# Design review: an antibody Fv against the vanillate O-demethylase ferredoxin subunit

The starting design is an antibody Fv that sits mainly on loops of the vanillate O-demethylase ferredoxin subunit from Actinomycetes. Each variant's structure and change in binding are computed predictions, not measurements.

Target: MTEHAPASFEIELRRTGVVRVVPADRTALEIVRQELPHAEFNCLQGECGACVATVLDGIPDHRDTVLSQRARDAGKRVILCVSRSLTPRLAVDL

Starting design: VH: QITLKESGPTLVKPTQTLTLTCTFSGFSLSKSFISVSWIRQPPGKALEWLALIRSGDRKVNNPSLKSRLTVTKDTSKNQVVLTMTNMDPVDTATYYCARAGGGQGLAYWGQGTLVTVSS VL: DIQMTQSPSSLSTSVGDRVTITCRASQGIIDFLAWYQQKPGKAPKLLIYEASSLASGVASRFSGSGSGTDFTFTISSLQPEDVATYFCQQRLSSPSTFGQGTKLEIK

A model of the two together, with the target as the first chain:
Amino acid sequence: MTEHAPASFEIELRRTGVVRVVPADRTALEIVRQELPHAEFNCLQGECGACVATVLDGIPDHRDTVLSQRARDAGKRVILCVSRSLTPRLAVDL
Amino acid sequence: QITLKESGPTLVKPTQTLTLTCTFSGFSLSKSFISVSWIRQPPGKALEWLALIRSGDRKVNNPSLKSRLTVTKDTSKNQVVLTMTNMDPVDTATYYCARAGGGQGLAYWGQGTLVTVSS
Amino acid sequence: DIQMTQSPSSLSTSVGDRVTITCRASQGIIDFLAWYQQKPGKAPKLLIYEASSLASGVASRFSGSGSGTDFTFTISSLQPEDVATYFCQQRLSSPSTFGQGTKLEIK
Repeated sequence: MTEHAPASFEIELRRTGVVRVVPADRTALEIVRQELPHAEFNCLQGECGACVATVLDGIPDHRDTVLSQRARDAGKRVILCVSRSLTPRLAVDL
Repeated sequence: QITLKESGPTLVKPTQTLTLTCTFSGFSLSKSFISVSWIRQPPGKALEWLALIRSGDRKVNNPSLKSRLTVTKDTSKNQVVLTMTNMDPVDTATYYCARAGGGQGLAYWGQGTLVTVSS
Repeated sequence: DIQMTQSPSSLSTSVGDRVTITCRASQGIIDFLAWYQQKPGKAPKLLIYEASSLASGVASRFSGSGSGTDFTFTISSLQPEDVATYFCQQRLSSPSTFGQGTKLEIK
């Protein structure tokens, strides 16, 4: 059994109840698309809103350029293609 | 104080390559929340987003122009450079650089430079 | 690409009047919409971001609302200095695209 890397976090897809590990070398979007092949994306560079998700629990580690500072501070949205989690688990409304 | 300024030729002949430089101050492209975009506006027409560049050499080009556009940066000089090949009279426009970042849309713009493409 | 269609294309009204401009996206953009003011010979000025948030230093008579595909920009009481062209911009999908503009004049 392979232990998870220390920099990893868990993403919970609340609508399906699935929890998956996001390894340090993978994006949250990549992991989400394994479960939800139709999850939307576009630029993959964190500059557009196409991969936005609603955060239900946890604190995002924001790395995008598209959400406002107020939106980033509120922690209710995350840009899945570039952002990660400051908490061990991030729950999203997917 | 955040400022951006476009520089480069104002007259270009058809088929030539346009090179524009955006020189900025008051911020750095080393920061992960900041990007610089190039936007143009043909006289009397809508703005058209061309490209952006951000930290980590991340770039996005408008796909309708992708083979013609190159965007690069020199972080030590606070400069972003747009190169656009095979210019045509329809490319006549005012060219702007603007800062996107902090999620507030394009809050900081250069004054713009009119580039005319004609023989 | 997501097309942004503004209405009306031009508008002439009186100082003190309420001004309403609409912007429709060809597909849903959530609230990833900004509004800009542009005066002749000048760069655009950001007024509204995230559909309804007022940009720093912008007068409170300006406001925005909407989500999805239909968005509204409002000037509650038109002032002489508000004569300009107004543009919306979607930021959901690359390439980011702008509306064609609404030219606002005073009668």

Numbering is sequential along each chain and follows no antibody scheme. Binder residues are marked VH or VL; unmarked residues are the target's.

VL Phe32 rests against Gly49, Val52, Val66 and Leu67, while CDR-L3 hydrogen-bonds to Asn42 and the backbone of Gly49, Ala50 and Val66. CDR-L2 meets Ser68 and Arg70. On the VH side, CDR-H1 touches His62 and Arg72, CDR-H2 lies over Gln45 and Glu47, and CDR-H3 bonds to the backbone of Leu67 and Gln69. Each candidate is built on and compared with the parent, the best design so far.

Candidate 1. Think of VL F32Y, in CDR-L1, as a downgrade to predicted binding. The parent's ring lies on a nonpolar patch formed by Gly49, Val52, Val66 and Leu67. Tyrosine adds only a hydroxyl, which may be hard to accommodate there, though the candidate has no reliable pose to confirm this. The parent stays.

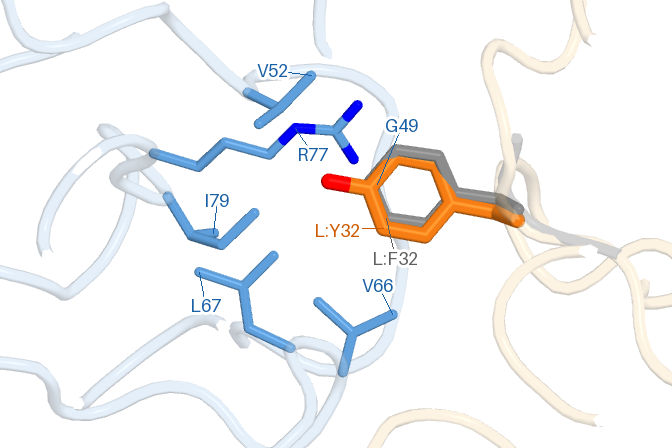
VL F32Y laid onto the parent's pose, with the old side chain gray, the new one orange, and target residues including Gly49, Val52, Val66 and Leu67 blue. The close-ups each come from a single predicted structure, whose polar contacts are dashed; the text follows the consensus of the predictions, so the two can differ.

Candidate 2. Summary for VL D31N with VL S53N: a predicted setback. In the parent, VL Asp31 in CDR-L1 forms a salt bridge with Arg77, and VL Ser53 in CDR-L2 hydrogen-bonds to Arg70. Losing the charge opposite Arg77 is a plausible cost, but the mutations come together and the new placement is uncertain. Neither is kept.

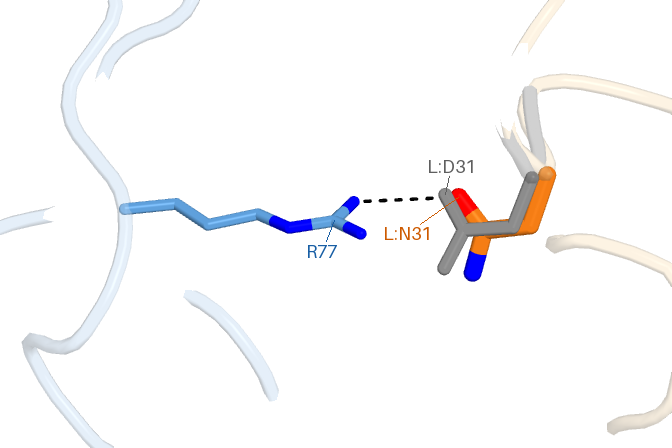
VL D31N beside target Arg77.

Candidate 3. If VL S94Q is made in CDR-L3, binding is expected to be poorer. VL Ser94 bonds to Asn42 through its backbone, which glutamine could also do. That suggests the longer side chain fits badly, although its contacts cannot be assigned with confidence. Serine stays.

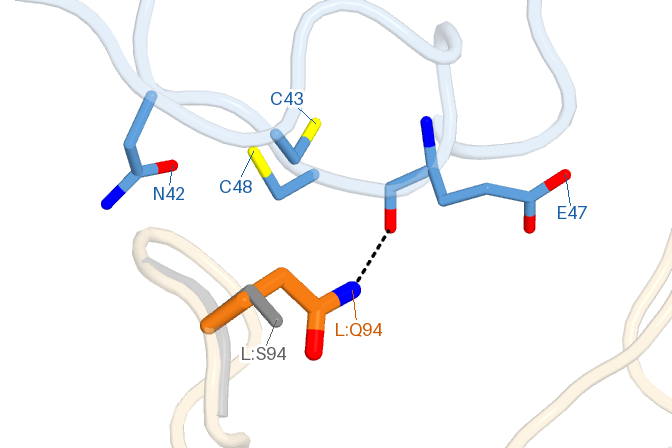
VL S94Q with target Asn42, Cys43, Glu47 and Cys48.

Candidate 4. As far as predicted binding goes, VH R58N is detrimental. This CDR-H2 arginine lies against Gln45, and the much shorter asparagine may not reach it. With no dependable pose for the candidate, that remains an inference. The parent is unchanged.

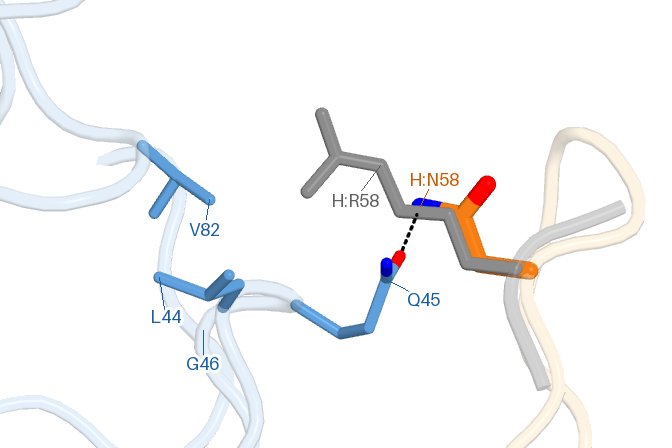
VH R58N with target Leu44, Gln45, Gly46 and Val82.

Candidate 5. Think of VH R54D plus VH G102N as a downgrade to modelled binding. VH Arg54 in CDR-H2 hydrogen-bonds to the backbone of Gln45 and Arg63 and leans on Thr65, while VH Gly102 in CDR-H3 pairs backbone to backbone with Gln69. An aspartate side chain cannot donate such bonds, but without a settled pose or separate tests, neither mutation can be blamed. Both are dropped.

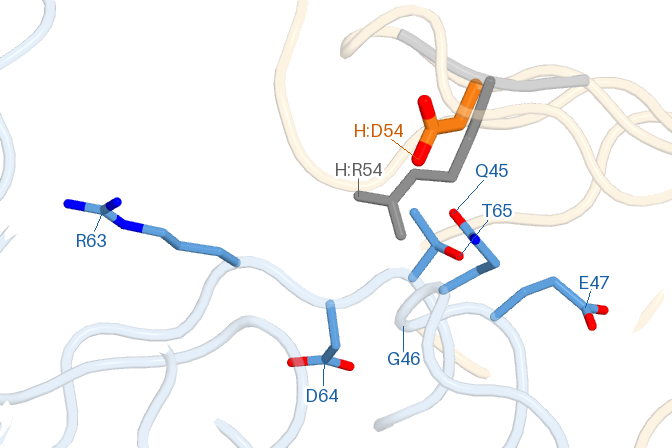
VH R54D among target residues including Gln45, Glu47, Arg63 and Thr65.

Candidate 6. Summary for VH F33E with VL S94P: a computed setback. VH Phe33 in CDR-H1 packs against His62 and Arg72, and glutamate trades its flat ring for a charge. Proline restricts the CDR-L3 backbone and removes its amide hydrogen where it bonds to Asn42. Either could matter, and the new contacts are unresolved. The parent stays.

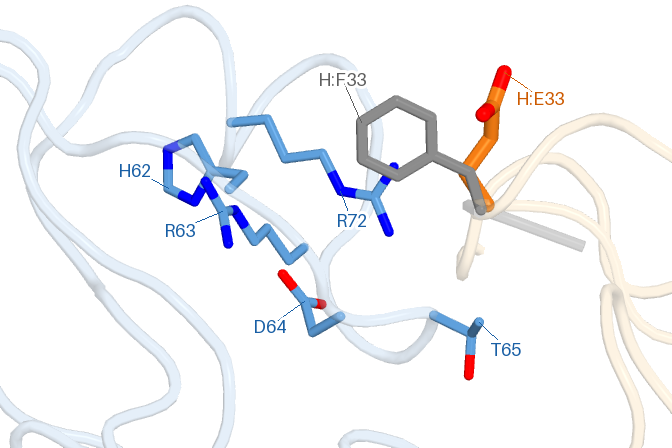
VH F33E with target His62 through Thr65 and Arg72.

Candidate 7. If VL F32L and VL S53H are made, binding is predicted to be poorer. Leucine remains nonpolar but may cover the Val52, Val66 and Leu67 patch less fully than a ring. Histidine is bulkier than the serine that bonds to Arg70. The candidate cannot be placed reliably, the two effects cannot be separated, and neither mutation is retained.

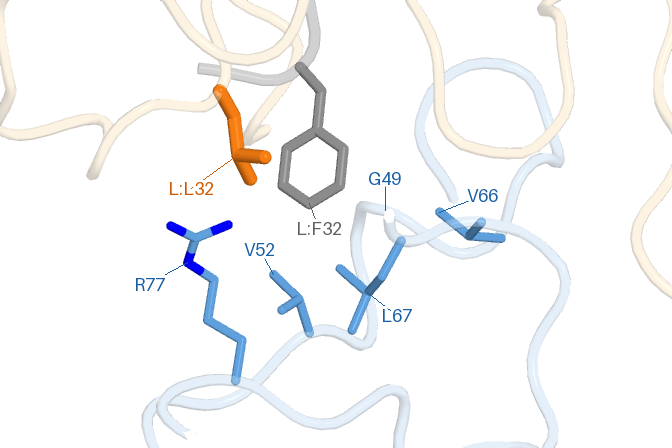
VL F32L with target Gly49, Val52, Val66, Leu67 and Arg77.

Candidate 8. As far as modelled binding goes, VL F32S with VL R91I is detrimental. Serine gives up the ring on the nonpolar patch. In CDR-L3, isoleucine cannot reproduce the side-chain bond from VL Arg91 to the Val66 backbone, even if the main-chain bond to Gly49 survives. Both losses are plausible, but no trustworthy pose emerges. The parent stands.

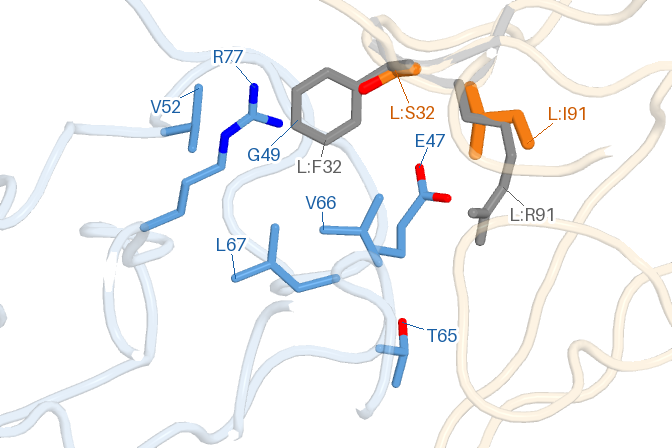
VL R91I and VL F32S laid onto the parent's pose, near target Gly49, Val52, Val66 and Leu67.

Candidate 9. Think of VH L52I plus VL S94R as a predicted downgrade. VH Leu52 in CDR-H2 rests on Glu47, and isoleucine moves its branch closer to the backbone. Arginine, like glutamine before it, greatly lengthens the side chain at VL position 94, by Asn42. Poor fit is possible at either site, though the binding geometry is uncertain. Neither goes forward.

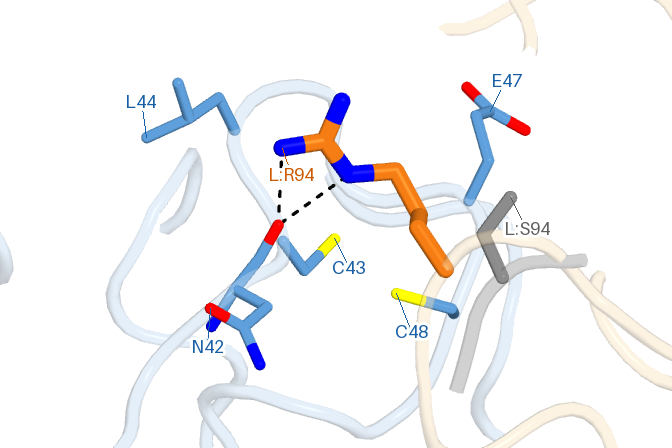
VL S94R with target Asn42, Cys43, Leu44, Glu47 and Cys48.

Candidate 10. Summary for VH F33N with VL L92F: a predicted improvement. VH Asn33 gives up the ring's packing on His62 and Arg72 and only grazes Asp64, Thr65 and Arg72. In CDR-L3, VL Phe92 keeps leucine's backbone bonds and packing with Gly49 and Ala50, small residues that may leave room for a ring. Next door, VL Arg91 gains a bond to the Thr65 backbone and packs against Val66. CDR-L3 may therefore sit more snugly, but the credit belongs to the pair, which forms the new parent.

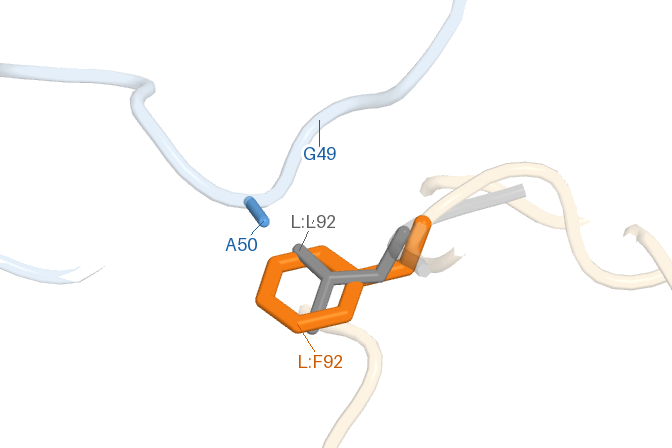
VL L92F with target Gly49 and Ala50.

Candidate 11. If VL F32Y and VL S93T are made, binding is expected to be far poorer. Tyrosine again brings a hydroxyl to the nonpolar patch, and threonine adds a methyl to the CDR-L3 side chain that bonds to Asn42. The tyrosine is suspect from candidate 1, but with no credible pose the threonine's share is unknown. The parent stays.

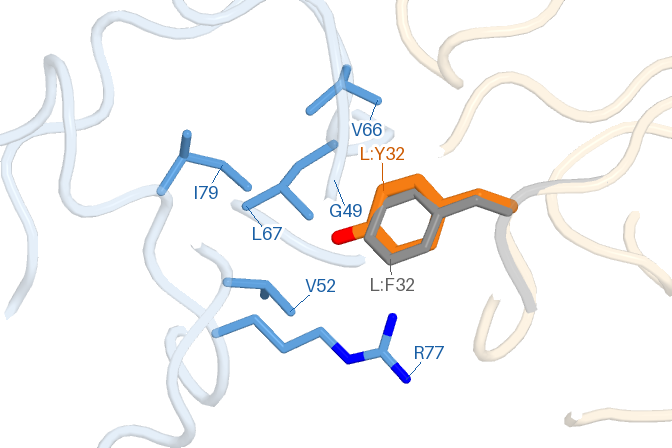
VL F32Y laid onto the parent's pose, with target Gly49, Val52, Val66, Leu67, Arg77 and Ile79.

Candidate 12. As far as predicted binding goes, VH L52K is severely detrimental. Leucine packs against Glu47, so lysine might look like a natural charge partner, yet the candidate finds no convincing placement. The site may depend more on compact nonpolar packing than on charge: a nearby acid does not guarantee a salt bridge. Leucine is retained.

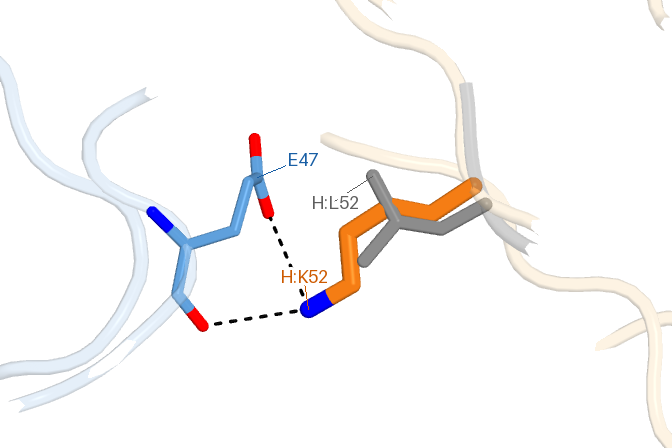
VH L52K beside target Glu47.

Candidate 13. Think of VH A100N plus VH G102N, both in CDR-H3, as an upgrade to predicted binding. VH Ala100 has no steady target contact, whereas asparagine's amide reaches the Thr65 backbone. VH Asn102 loses glycine's backbone bond with Gln69 and only brushes Leu67, Ser68 and Gln69. VL Glu50 also loses its bond to the Ser68 backbone. The Thr65 bond may outweigh these losses, though neither mutation is tested alone. Both enter the parent.

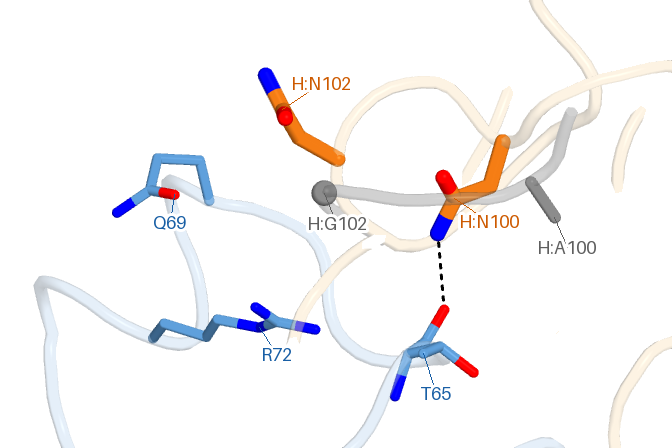
VH G102N and VH A100N with target Thr65, Gln69 and Arg72.

Candidate 14. Summary for VH S32R, in CDR-H1: a computed improvement. Serine merely skims the target, while arginine forms a salt bridge with Asp61, bonds to the His62 backbone and packs against Arg63. Its reach and charge appear to outweigh repulsion from Arg63. Elsewhere, VH Asn33 now bonds to the Asp64 backbone and rests on Arg72, and VH Arg58 gains a bond to Gln45. The mutation is carried forward.

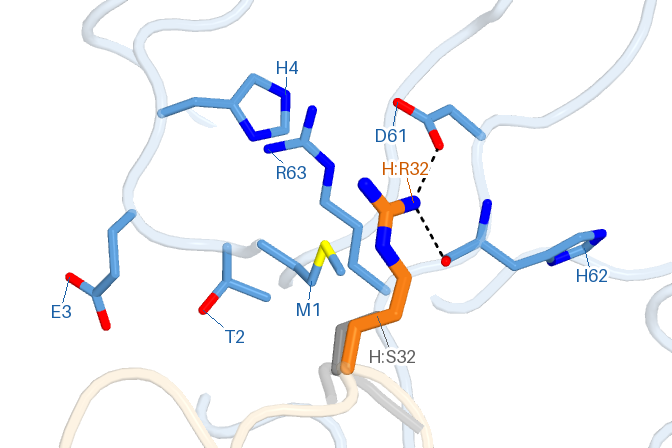
VH S32R with target Met1 through His4, Asp61, His62 and Arg63.

Candidate 15. If VH R54D and VH G56L are made in CDR-H2, binding is predicted to be comparable. VH Asp54 still touches Thr65 but loses arginine's packing on Asp64 and its bonds to the backbone of Gln45, Gly46 and Arg63. VH Leu56 just reaches Arg63, where glycine has no steady contact, and VH Arg32 stops packing there. VH Arg58 may compensate: it trades its bond to the Gln45 side chain for bonds to the Gln45 and Arg63 backbone, and meets Val82. The parent stays.

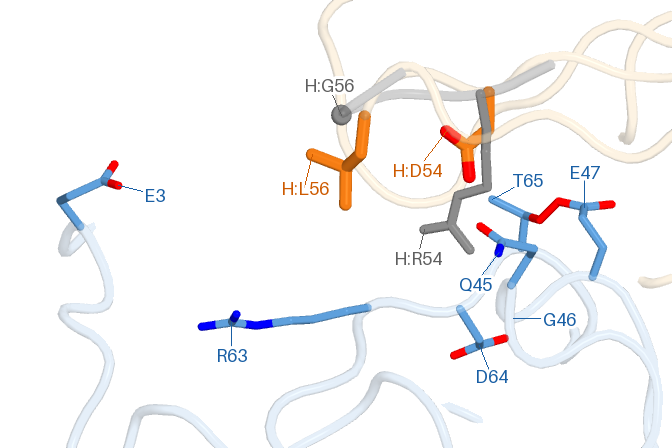
VH R54D and VH G56L among target residues including Gln45, Gly46, Arg63 and Thr65.

Candidate 16. As far as modelled binding goes, VH R54K with VH V60A is detrimental. Lysine keeps the bonds to the Gln45 and Arg63 backbone and bonds to Thr65, but loses Gly46 and Asp64. Further along CDR-H2, alanine retains valine's contact with Glu47 but not Gln45. VH Arg58 also stops packing on Gln45, and the bonds from VH Asn100 to Thr65 and VL Arg91 to Glu47 disappear. These scattered losses may outweigh the gains, which include VL Ser94 touching Cys43. Neither mutation is kept.

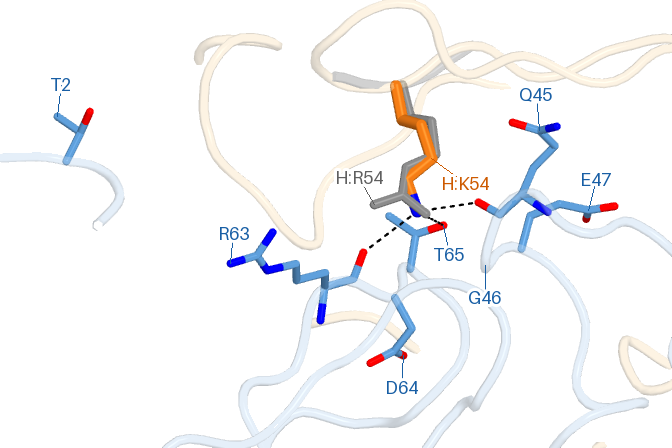
VH R54K with target residues including Gln45, Gly46, Arg63, Asp64 and Thr65.

Candidate 17. Think of VH R58H plus VL S94Y as a large downgrade to predicted binding. Histidine preserves arginine's bonding and packing with Gln45. Tyrosine keeps the backbone bond to Asn42, packs against Cys43, Glu47 and Cys48, and bonds to the Glu47 backbone instead of its side chain. Glu47 now engages VH Ser35 and VH Arg54; the former loses Thr65, the latter Gly46 and Asp64. This rearrangement may be costly, but the contacts do not readily explain so large a drop. The parent stands.

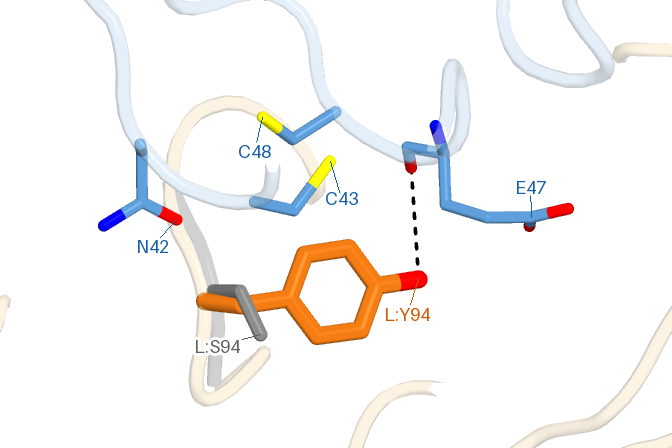
VL S94Y with target Asn42, Cys43, Glu47 and Cys48.

Candidate 18. Summary for VH V60S with VH Q104E: a predicted improvement. Serine replaces valine's packing on Gln45 and Glu47 with a hydrogen bond to Glu47, a natural pairing of hydroxyl and carboxylate. In CDR-H3, glutamate rests on Ser68, whereas glutamine rests on Val66. VH Asn102 gains bonds to Gln69 and Arg72, while VL Arg91 loses its bond to the Glu47 backbone. The added polar contacts may explain the gain, though neither mutation is isolated. Both are kept.

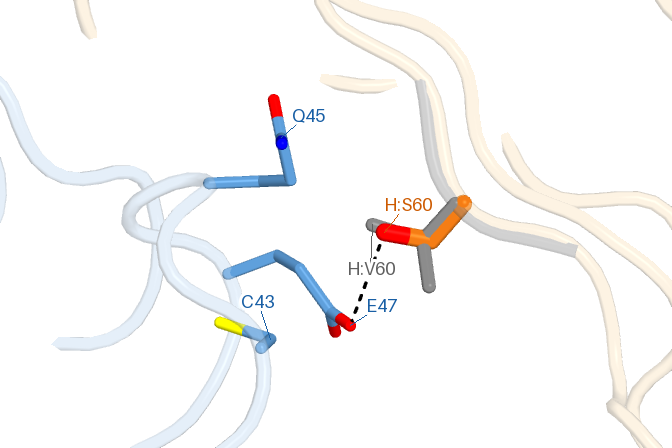
VH V60S with target Cys43, Gln45 and Glu47.

Candidate 18 is the best design overall, with a confidently modelled interface and predicted binding far better than the start. It carries VH S32R, F33N, V60S, A100N, G102N and Q104E, together with VL L92F.

Final design: VH: QITLKESGPTLVKPTQTLTLTCTFSGFSLSKRNISVSWIRQPPGKALEWLALIRSGDRKSNNPSLKSRLTVTKDTSKNQVVLTMTNMDPVDTATYYCARNGNGEGLAYWGQGTLVTVSS VL: DIQMTQSPSSLSTSVGDRVTITCRASQGIIDFLAWYQQKPGKAPKLLIYEASSLASGVASRFSGSGSGTDFTFTISSLQPEDVATYFCQQRFSSPSTFGQGTKLEIK

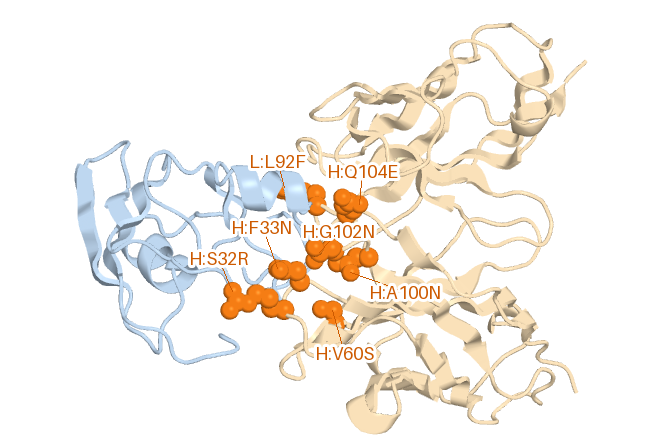
The whole final complex, with the target pale blue, the binder pale orange, and side chains that differ from the start as orange spheres.

On the VL side, the predictions favor preserving the starting contacts. VL Phe32 covers the nonpolar patch, and every candidate replacing it fares worse, although only tyrosine is tested alone. VL Arg91 and VL Phe92 hold the backbone around Gly49 and Ala50, while small serines at VL positions 93 and 94 meet Asn42, the latter also Glu47. The acids VL Asp31 and VL Glu50 pair with Arg77 and Ser68, respectively.

On the VH side, they favor polar side chains that reach the target's charges and exposed loop backbone. VH Arg32, the only gain isolated to one mutation, forms salt bridges with Glu3 and Asp61 in the final design. Asparagines at VH positions 33 and 100 bond to the backbone of Asp64 and Thr65, VH Asn102 engages Gln69 and Arg72, and VH Ser60 offers Glu47 a hydroxyl. Long hydrogen-bond donors suit the Gln45 region, where VH Arg58 appears able to cover for the loss of VH Arg54 in at least one context.

The predictions argue against lysine in place of the nonpolar VH Leu52, shortening VH Arg58, adding a hydroxyl to VL Phe32, and enlarging VL Ser94. Overall, they favor a binder that keeps its aromatic packing around Gly49 and surrounds it with hydrogen bonds to the target's loops.